# A minibinder against a Betaproteobacteria nucleotidyltransferase family protein

The starting design, a 93-residue minibinder with three helices and two strands, sits against a mostly helical surface of a nucleotidyltransferase family protein from Betaproteobacteria.

Target sequence: MIPALDDRTLLPPGVWDCTLVEVQDQFCWNAHRQHLWRLFLRFLAEEIVPMHLGCPLYIDGSFTRAKAVPDDIDVVVDLAGIDDVRALSLGLALRLRHDAIKTAYHVDVWARHPMLPHDFAAYFQYAGDKCAAELNLQPRDPKGILRVVRP

Starting design: MEELKEELKNLVLEFLDALSEFAEKTGETKAFPVTKKNPGGKLRIVGVGDVEEAKEIVRENFEDIANDFSEEELKEIIEEAKELIERIRERIA

Structure prediction before any mutation:
Amino acid sequence: MIPALDDRTLLPPGVWDCTLVEVQDQFCWNAHRQHLWRLFLRFLAEEIVPMHLGCPLYIDGSFTRAKAVPDDIDVVVDLAGIDDVRALSLGLALRLRHDAIKTAYHVDVWARHPMLPHDFAAYFQYAGDKCAAELNLQPRDPKGILRVVRP
Amino acid sequence: MEELKEELKNLVLEFLDALSEFAEKTGETKAFPVTKKNPGGKLRIVGVGDVEEAKEIVRENFEDIANDFSEEELKEIIEEAKELIERIRERIA
Repeated sequence: MIPALDDRTLLPPGVWDCTLVEVQDQFCWNAHRQHLWRLFLRFLAEEIVPMHLGCPLYIDGSFTRAKAVPDDIDVVVDLAGIDDVRALSLGLALRLRHDAIKTAYHVDVWARHPMLPHDFAAYFQYAGDKCAAELNLQPRDPKGILRVVRP
Repeated sequence: MEELKEELKNLVLEFLDALSEFAEKTGETKAFPVTKKNPGGKLRIVGVGDVEEAKEIVRENFEDIANDFSEEELKEIIEEAKELIERIRERIA
């Protein structure tokens, strides 16, 4: 269940477990967001499903804010629940395809795993520089992200 | 720019070798994603294969993969790859 956006127009701090239907119902309120969502569903079908994983996906960034025209959907694939060899090889594949995926689907995808150098699911639990500048917040102000547990 | 692309290619090949060695030492399955270029020019994951199949795909397709990145992005990925290889080798290797 996804909470309402708070007074800052952000998800309240925390990781909120949800379904794809819940994300669609809450965040696809205009034609632009519906278009991004259709592209995101294509990304899942063409890039994620063929990996044959049941890995959780985080959805975050400006798509999860009250911003009317976000540029993309920010996604983190959580590979920590599978064997390390598959996780790291898939993480590399996603890293090398990052720009092609962003161009094709308007999805900004990262992998999460303890051995990878960055944890973007942790990073997106803060406002960050761009969001903070747009909303007159501090970059380290906390915010929430979504976790789709069976995408 | 060509120097960075060649460096990254060699690091990706080294990463795959390191990961194959990691799998042998930990007893994990050596199953690597295999991609093929469909008629539209997009690389798609079509299954899994062994490390030599994965390395061949990298050799065959690296120029296309690398062309998606700016020089600044290539430098970032190169540093990430070096750190990742180091972490793999440190992990009971």

Binder helix 1 lies along target Val85, Leu88, Ser89 and Leu92. Helix 2 meets target Leu96, helix 3 reaches target Arg95 and the loop around target Met115, and the strands extend toward target Met51.

Structures and binding outcomes alike are computed, not measured. Each round makes substitutions in the template, the best design so far. Residues are the binder's unless marked as the target's.

## Round 1

What follows from p.Thr29Pro in a loop and p.Asp68Glu in helix 2?

The variant ties with the template in silico and is set aside. The longer Glu68 rests on target Ala100, while position 29 still only grazes target Asp83 and Val85.

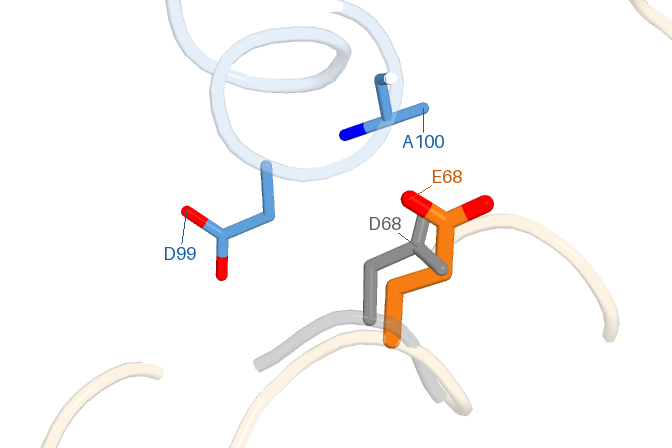
Substitution p.Asp68Glu, with the old side chain gray, the new one orange, and target Asp99 and Ala100 blue. Dashes in these pictures mark polar contacts in a single prediction; only those that persist from model to model count as bonds in the text.

## Round 2

How does p.Phe15Tyr in helix 1 fare with p.Leu43Lys and p.Arg44Glu in strand 2?

The calculation strongly disfavors them, so the template stays. Tyr15 hydrogen-bonds to the backbone of target Leu88 but loses packing against target Ser89, and Lys43 gains a backbone hydrogen bond with target Arg97. Burying a hydroxyl among leucines may cost more than it returns, though the strand substitutions could also be responsible.

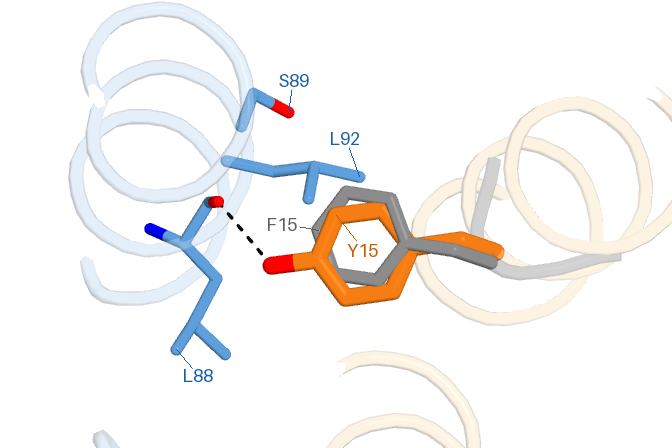
Substitution p.Phe15Tyr with target Leu88, Ser89 and Leu92.

## Round 3

What happens with p.Thr29Tyr in the loop and p.Ile77Gln in helix 3?

The pair is predicted to destabilize the complex greatly and is dropped. Tyr29 stays peripheral and Gln77 still lies against target Arg95, so local contacts explain little. Elsewhere, Val12, Phe15 and Leu84 lose packing against target Leu92, Ser89 and Met115, respectively.

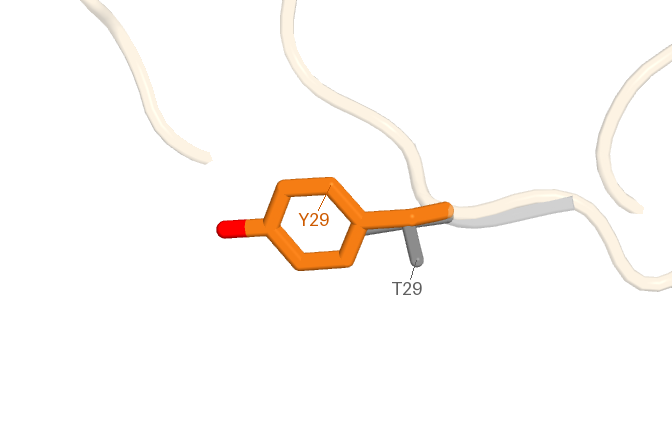
Substitution p.Thr29Tyr, with no target residue near enough to draw.

## Round 4

What if p.Glu73Ser in helix 3 joins p.Thr29Pro and p.Asp68Glu?

The calculation is essentially indifferent, and the template remains. Ser73 removes a negative charge beside target Asp99, but comparison with round 1 shows no clear benefit here.

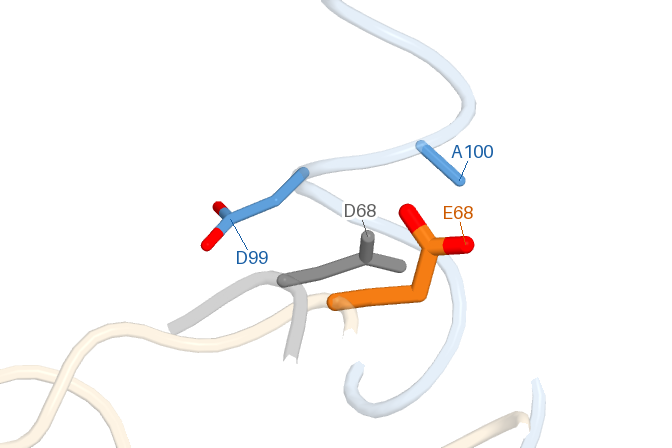
Substitution p.Asp68Glu with target Asp99 and Ala100.

## Round 5

How does helix 3 take p.Glu73Gln, p.Arg87Ala and p.Arg91Leu?

This variant underperforms in silico and is discarded. Gln73 hydrogen-bonds to target Asp99, but Arg87's hydrogen bond to the backbone of target Met115 and Arg91's salt bridge with target Asp84 disappear. Losing these long polar side chains probably outweighs the gain.

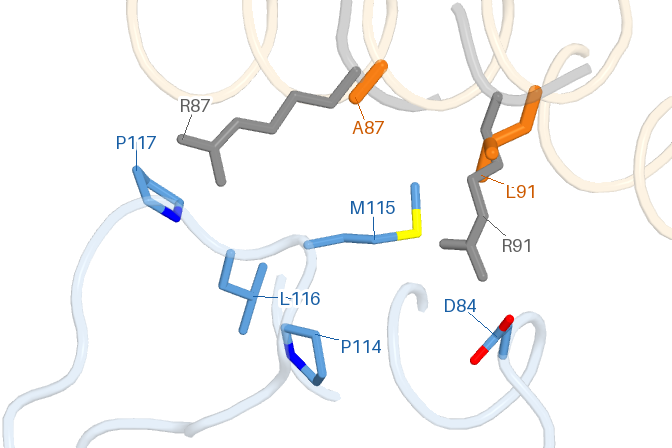
Substitutions p.Arg87Ala and p.Arg91Leu with target Asp84 and Pro114 through Pro117.

## Round 6

What comes of p.Leu19Val in helix 1 and p.Glu80Val in helix 3?

A large destabilization is predicted, so neither is kept. The shorter Val19 retains target Val85 but no longer reaches target Leu88 or Ser89. Val80 gives up a salt bridge with target Arg95 and packing against target Pro117. Glu76 takes over the bridge, apparently without making up the loss.

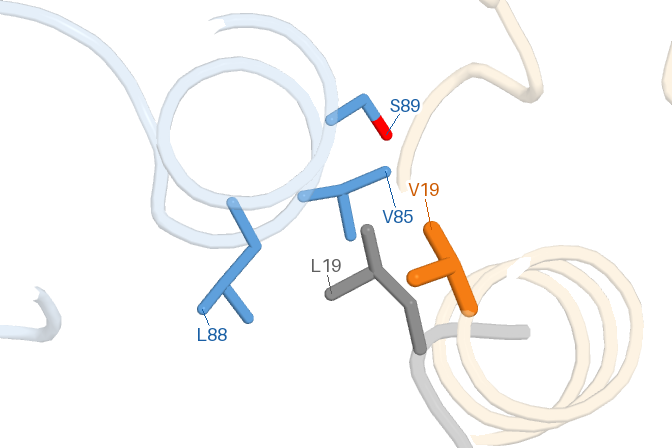
Substitution p.Leu19Val with target Val85, Leu88 and Ser89.

## Round 7

What about p.Leu19Phe with p.Phe69Leu, in the loop after helix 2?

The pair is heavily disfavored by the calculation and is dropped. In the template, Leu19 touches target Val85, Leu88 and Ser89, and Phe69 touches target Leu96 and Asp99. The variant cannot be placed reliably, leaving no new contacts to interpret.

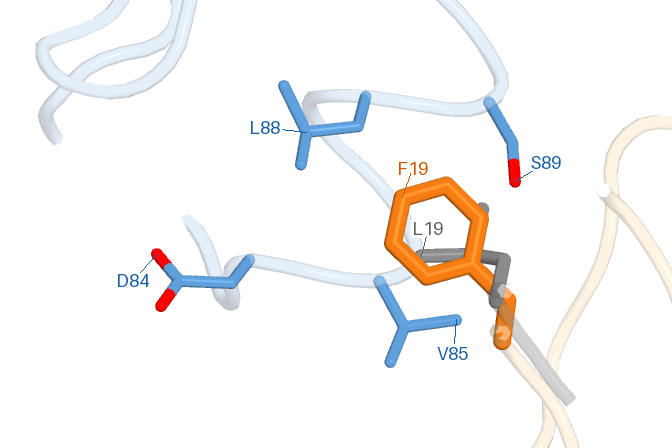
Substitution p.Leu19Phe with target Asp84, Val85, Leu88 and Ser89.

## Round 8

How do p.Phe22Tyr in helix 1, p.Thr29Pro in the loop and p.Thr35Val in strand 1 combine?

They are predicted to stabilize the complex, and all enter the template. Tyr22 uses its hydroxyl to hydrogen-bond with target Asp84 and trades packing against target Val85 for target Met115. Pro29 settles against target Asp83, while Val35 makes no consistent contact. The hydrogen bond plausibly helps, but its contribution is not isolated.

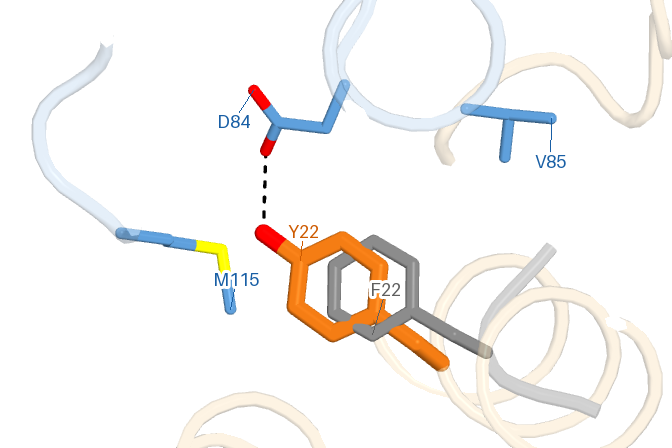
Substitution p.Phe22Tyr with target Asp84, Val85 and Met115.

## Round 9

What results from p.Phe15Tyr and p.Tyr22Phe with p.Phe32His in strand 1?

The trio underperforms in silico, leaving the template unchanged. Tyr15 again exchanges packing on target Ser89 for a backbone hydrogen bond. Phe22 cannot hydrogen-bond to target Asp84, and the more polar His32 lets go of target Val85. Any of these could contribute.

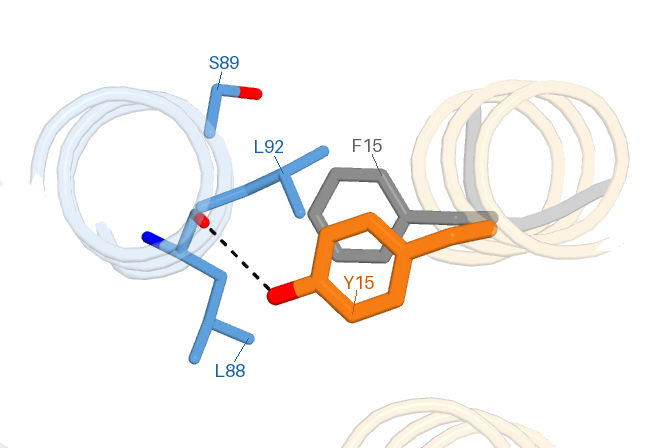
Substitution p.Phe15Tyr with target Leu88, Ser89 and Leu92.

## Round 10

What do p.Asp68Glu and p.Glu73Ser do on the present template?

The calculation favors them, and both are carried forward. Ser73 replaces likely repulsion from target Asp99 with a hydrogen bond, while Glu68 has no lasting contact. The backbones of Gly40 and Gly41 also gain hydrogen bonds to target Arg97. The contrast with round 4 suggests that the benefit depends on the surrounding sequence.

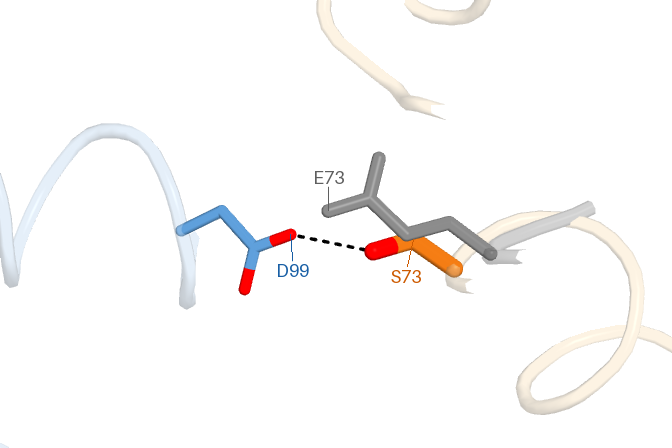
Substitution p.Glu73Ser with target Asp99.

## Round 11

Where do p.Leu19Ser and p.Tyr22Lys in helix 1 lead, alongside p.Ile88Met in helix 3?

Predicted stability is about level, and the template stands. Ser19 surrenders leucine's packing, and Lys22 lies against target Val85 without bonding to target Asp84. The flexible Met88 covers target Val85 and Leu88, perhaps compensating for the missing leucine.

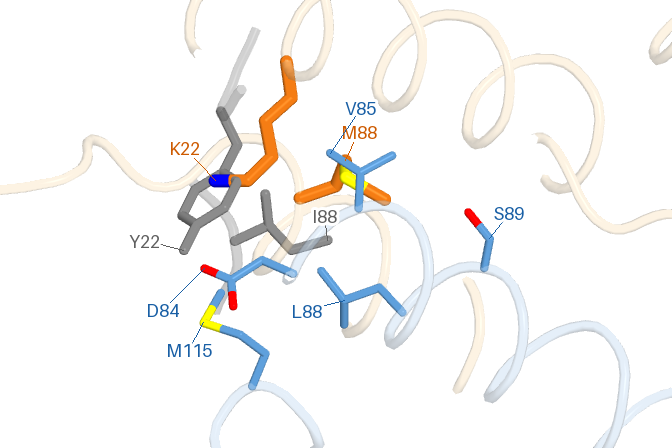
Substitutions p.Tyr22Lys and p.Ile88Met with target Asp84, Val85, Leu88, Ser89 and Met115.

## Round 12

What is the effect of p.Phe62Trp in helix 2 and p.Phe69Asn in the following loop?

The variant outperforms the template in silico and replaces it. Where Phe69 leans on target Leu96, the Asn69 amide hydrogen-bonds to that residue's backbone. Trp62 only brushes the same leucine, and Gly40 and Gly41 lose their bonds to target Arg97. Asn69 offers the more visible explanation, though either substitution may matter.

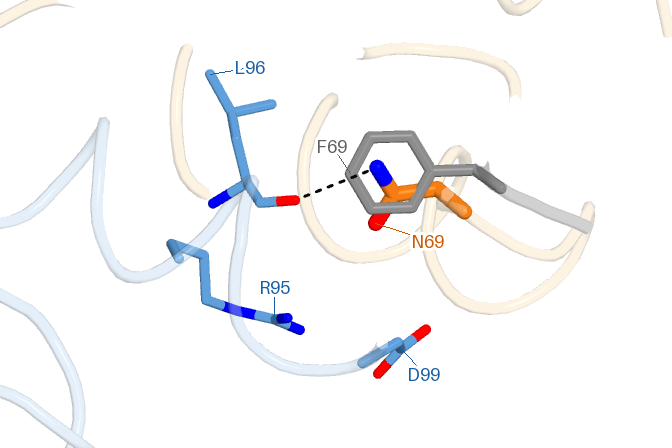
Substitution p.Phe69Asn with target Arg95, Leu96 and Asp99.

## Round 13

How does p.Arg44Asn in strand 2 fare with p.Glu76Trp and p.Glu80Asp in helix 3?

The calculation shows no clear preference, so the template is retained. Asn44 loses salt bridges with target Glu46 and Glu47, which Lys42 picks up. Trp76 swaps a bridge with target Arg95 for contacts with target Trp110 and His118, while Asp80 preserves its own bridge to that arginine. Gains and losses appear to cancel.

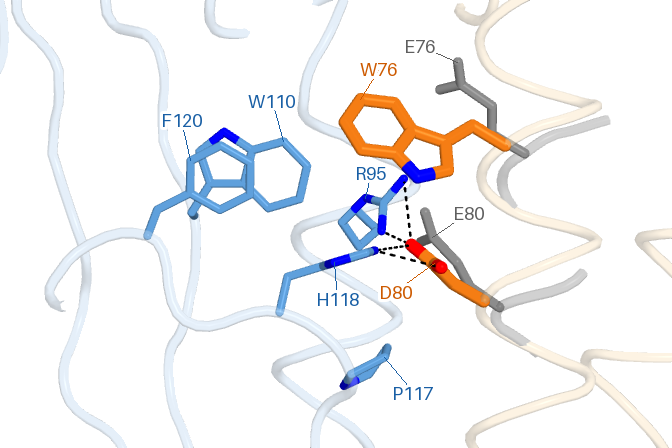
Substitutions p.Glu80Asp and p.Glu76Trp with target Arg95, Trp110, Pro117, His118 and Phe120.

## Round 14

What do p.Leu19Trp, p.Phe32Leu and p.Ile88Tyr do together?

They are predicted to destabilize the complex and are not kept. Trp19 loses target Leu88 and Ser89, Leu32 loses target Val85, and Tyr88 adds contact with that valine. Tyr22's hydrogen bond to target Asp84 also goes, possibly because the bulkier rings shift the fit.

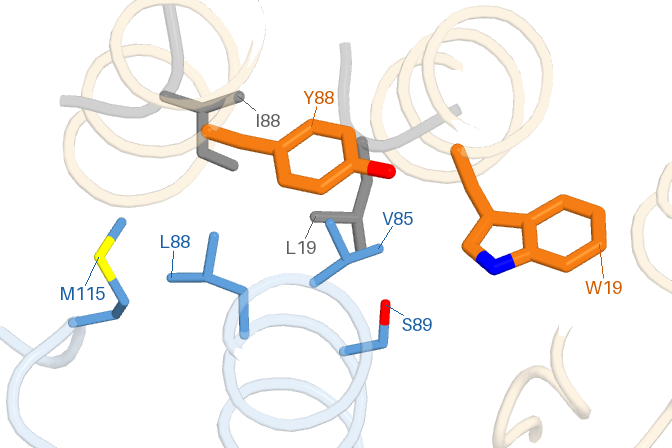
Substitutions p.Leu19Trp and p.Ile88Tyr with target Val85, Leu88, Ser89 and Met115.

## Round 15

What follows from p.Glu28Asp in the loop after helix 1 and p.Ile45Ser in strand 2?

The pair is disfavored by the calculation, and the template holds. The shorter Asp28 escapes nearby negative charges but loses the hydrogen bond to the backbone of target Asp84. Ile45 nestles among target Met51, Leu90, Ala93, Leu94 and Arg97, whereas Ser45 merely skims the alanine, probably leaving this largely hydrophobic patch underfilled.

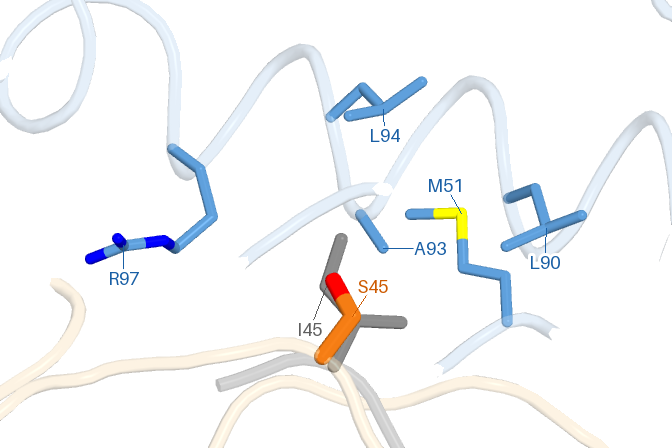
Substitution p.Ile45Ser with target Met51, Leu90, Ala93, Leu94 and Arg97.

## What the predictions favor

The best design comes from round 12 and far outperforms the start in silico, with a confidently predicted interface. It carries p.Phe22Tyr, p.Thr29Pro, p.Thr35Val, p.Phe62Trp, p.Asp68Glu, p.Phe69Asn and p.Glu73Ser.

Final design: MEELKEELKNLVLEFLDALSEYAEKTGEPKAFPVVKKNPGGKLRIVGVGDVEEAKEIVRENWEDIANENSEESLKEIIEEAKELIERIRERIA

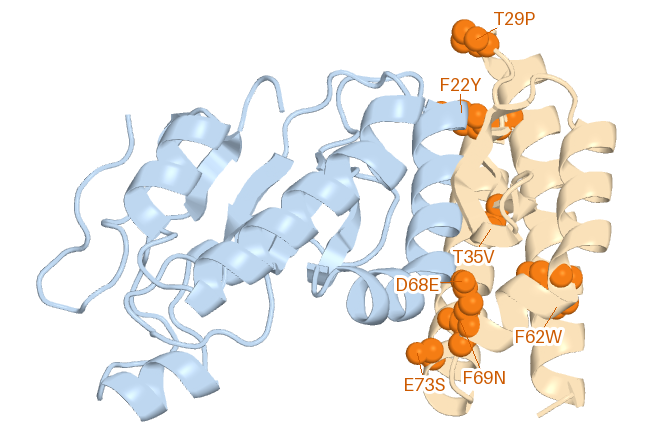
The final complex, with the target pale blue, the binder pale orange and side chains that differ from the start as orange spheres.

Because substitutions come in groups, preferences at single positions are inferences. The predictions favor a hydrophobic center: Phe15 against target Leu88 and Leu92, Leu19 and Phe32 against target Val85, and Ile45 among target Met51, Leu90 and Leu94.

Around that center, they favor polar partners: Tyr22 for target Asp84, Asn69 for the backbone of target Leu96, Ser73 for target Asp99, an acidic residue at position 80 for target Arg95, and Arg87 for the backbone of target Met115.

They disfavor combinations that put tyrosine at position 15, replace Phe32, make position 45 or 77 polar, or strip the charge from position 80 or from positions 87 and 91. At position 19, valine and aromatic residues appear only in underperforming variants, while serine is tolerated in one where Met88 covers the same hydrophobic surface.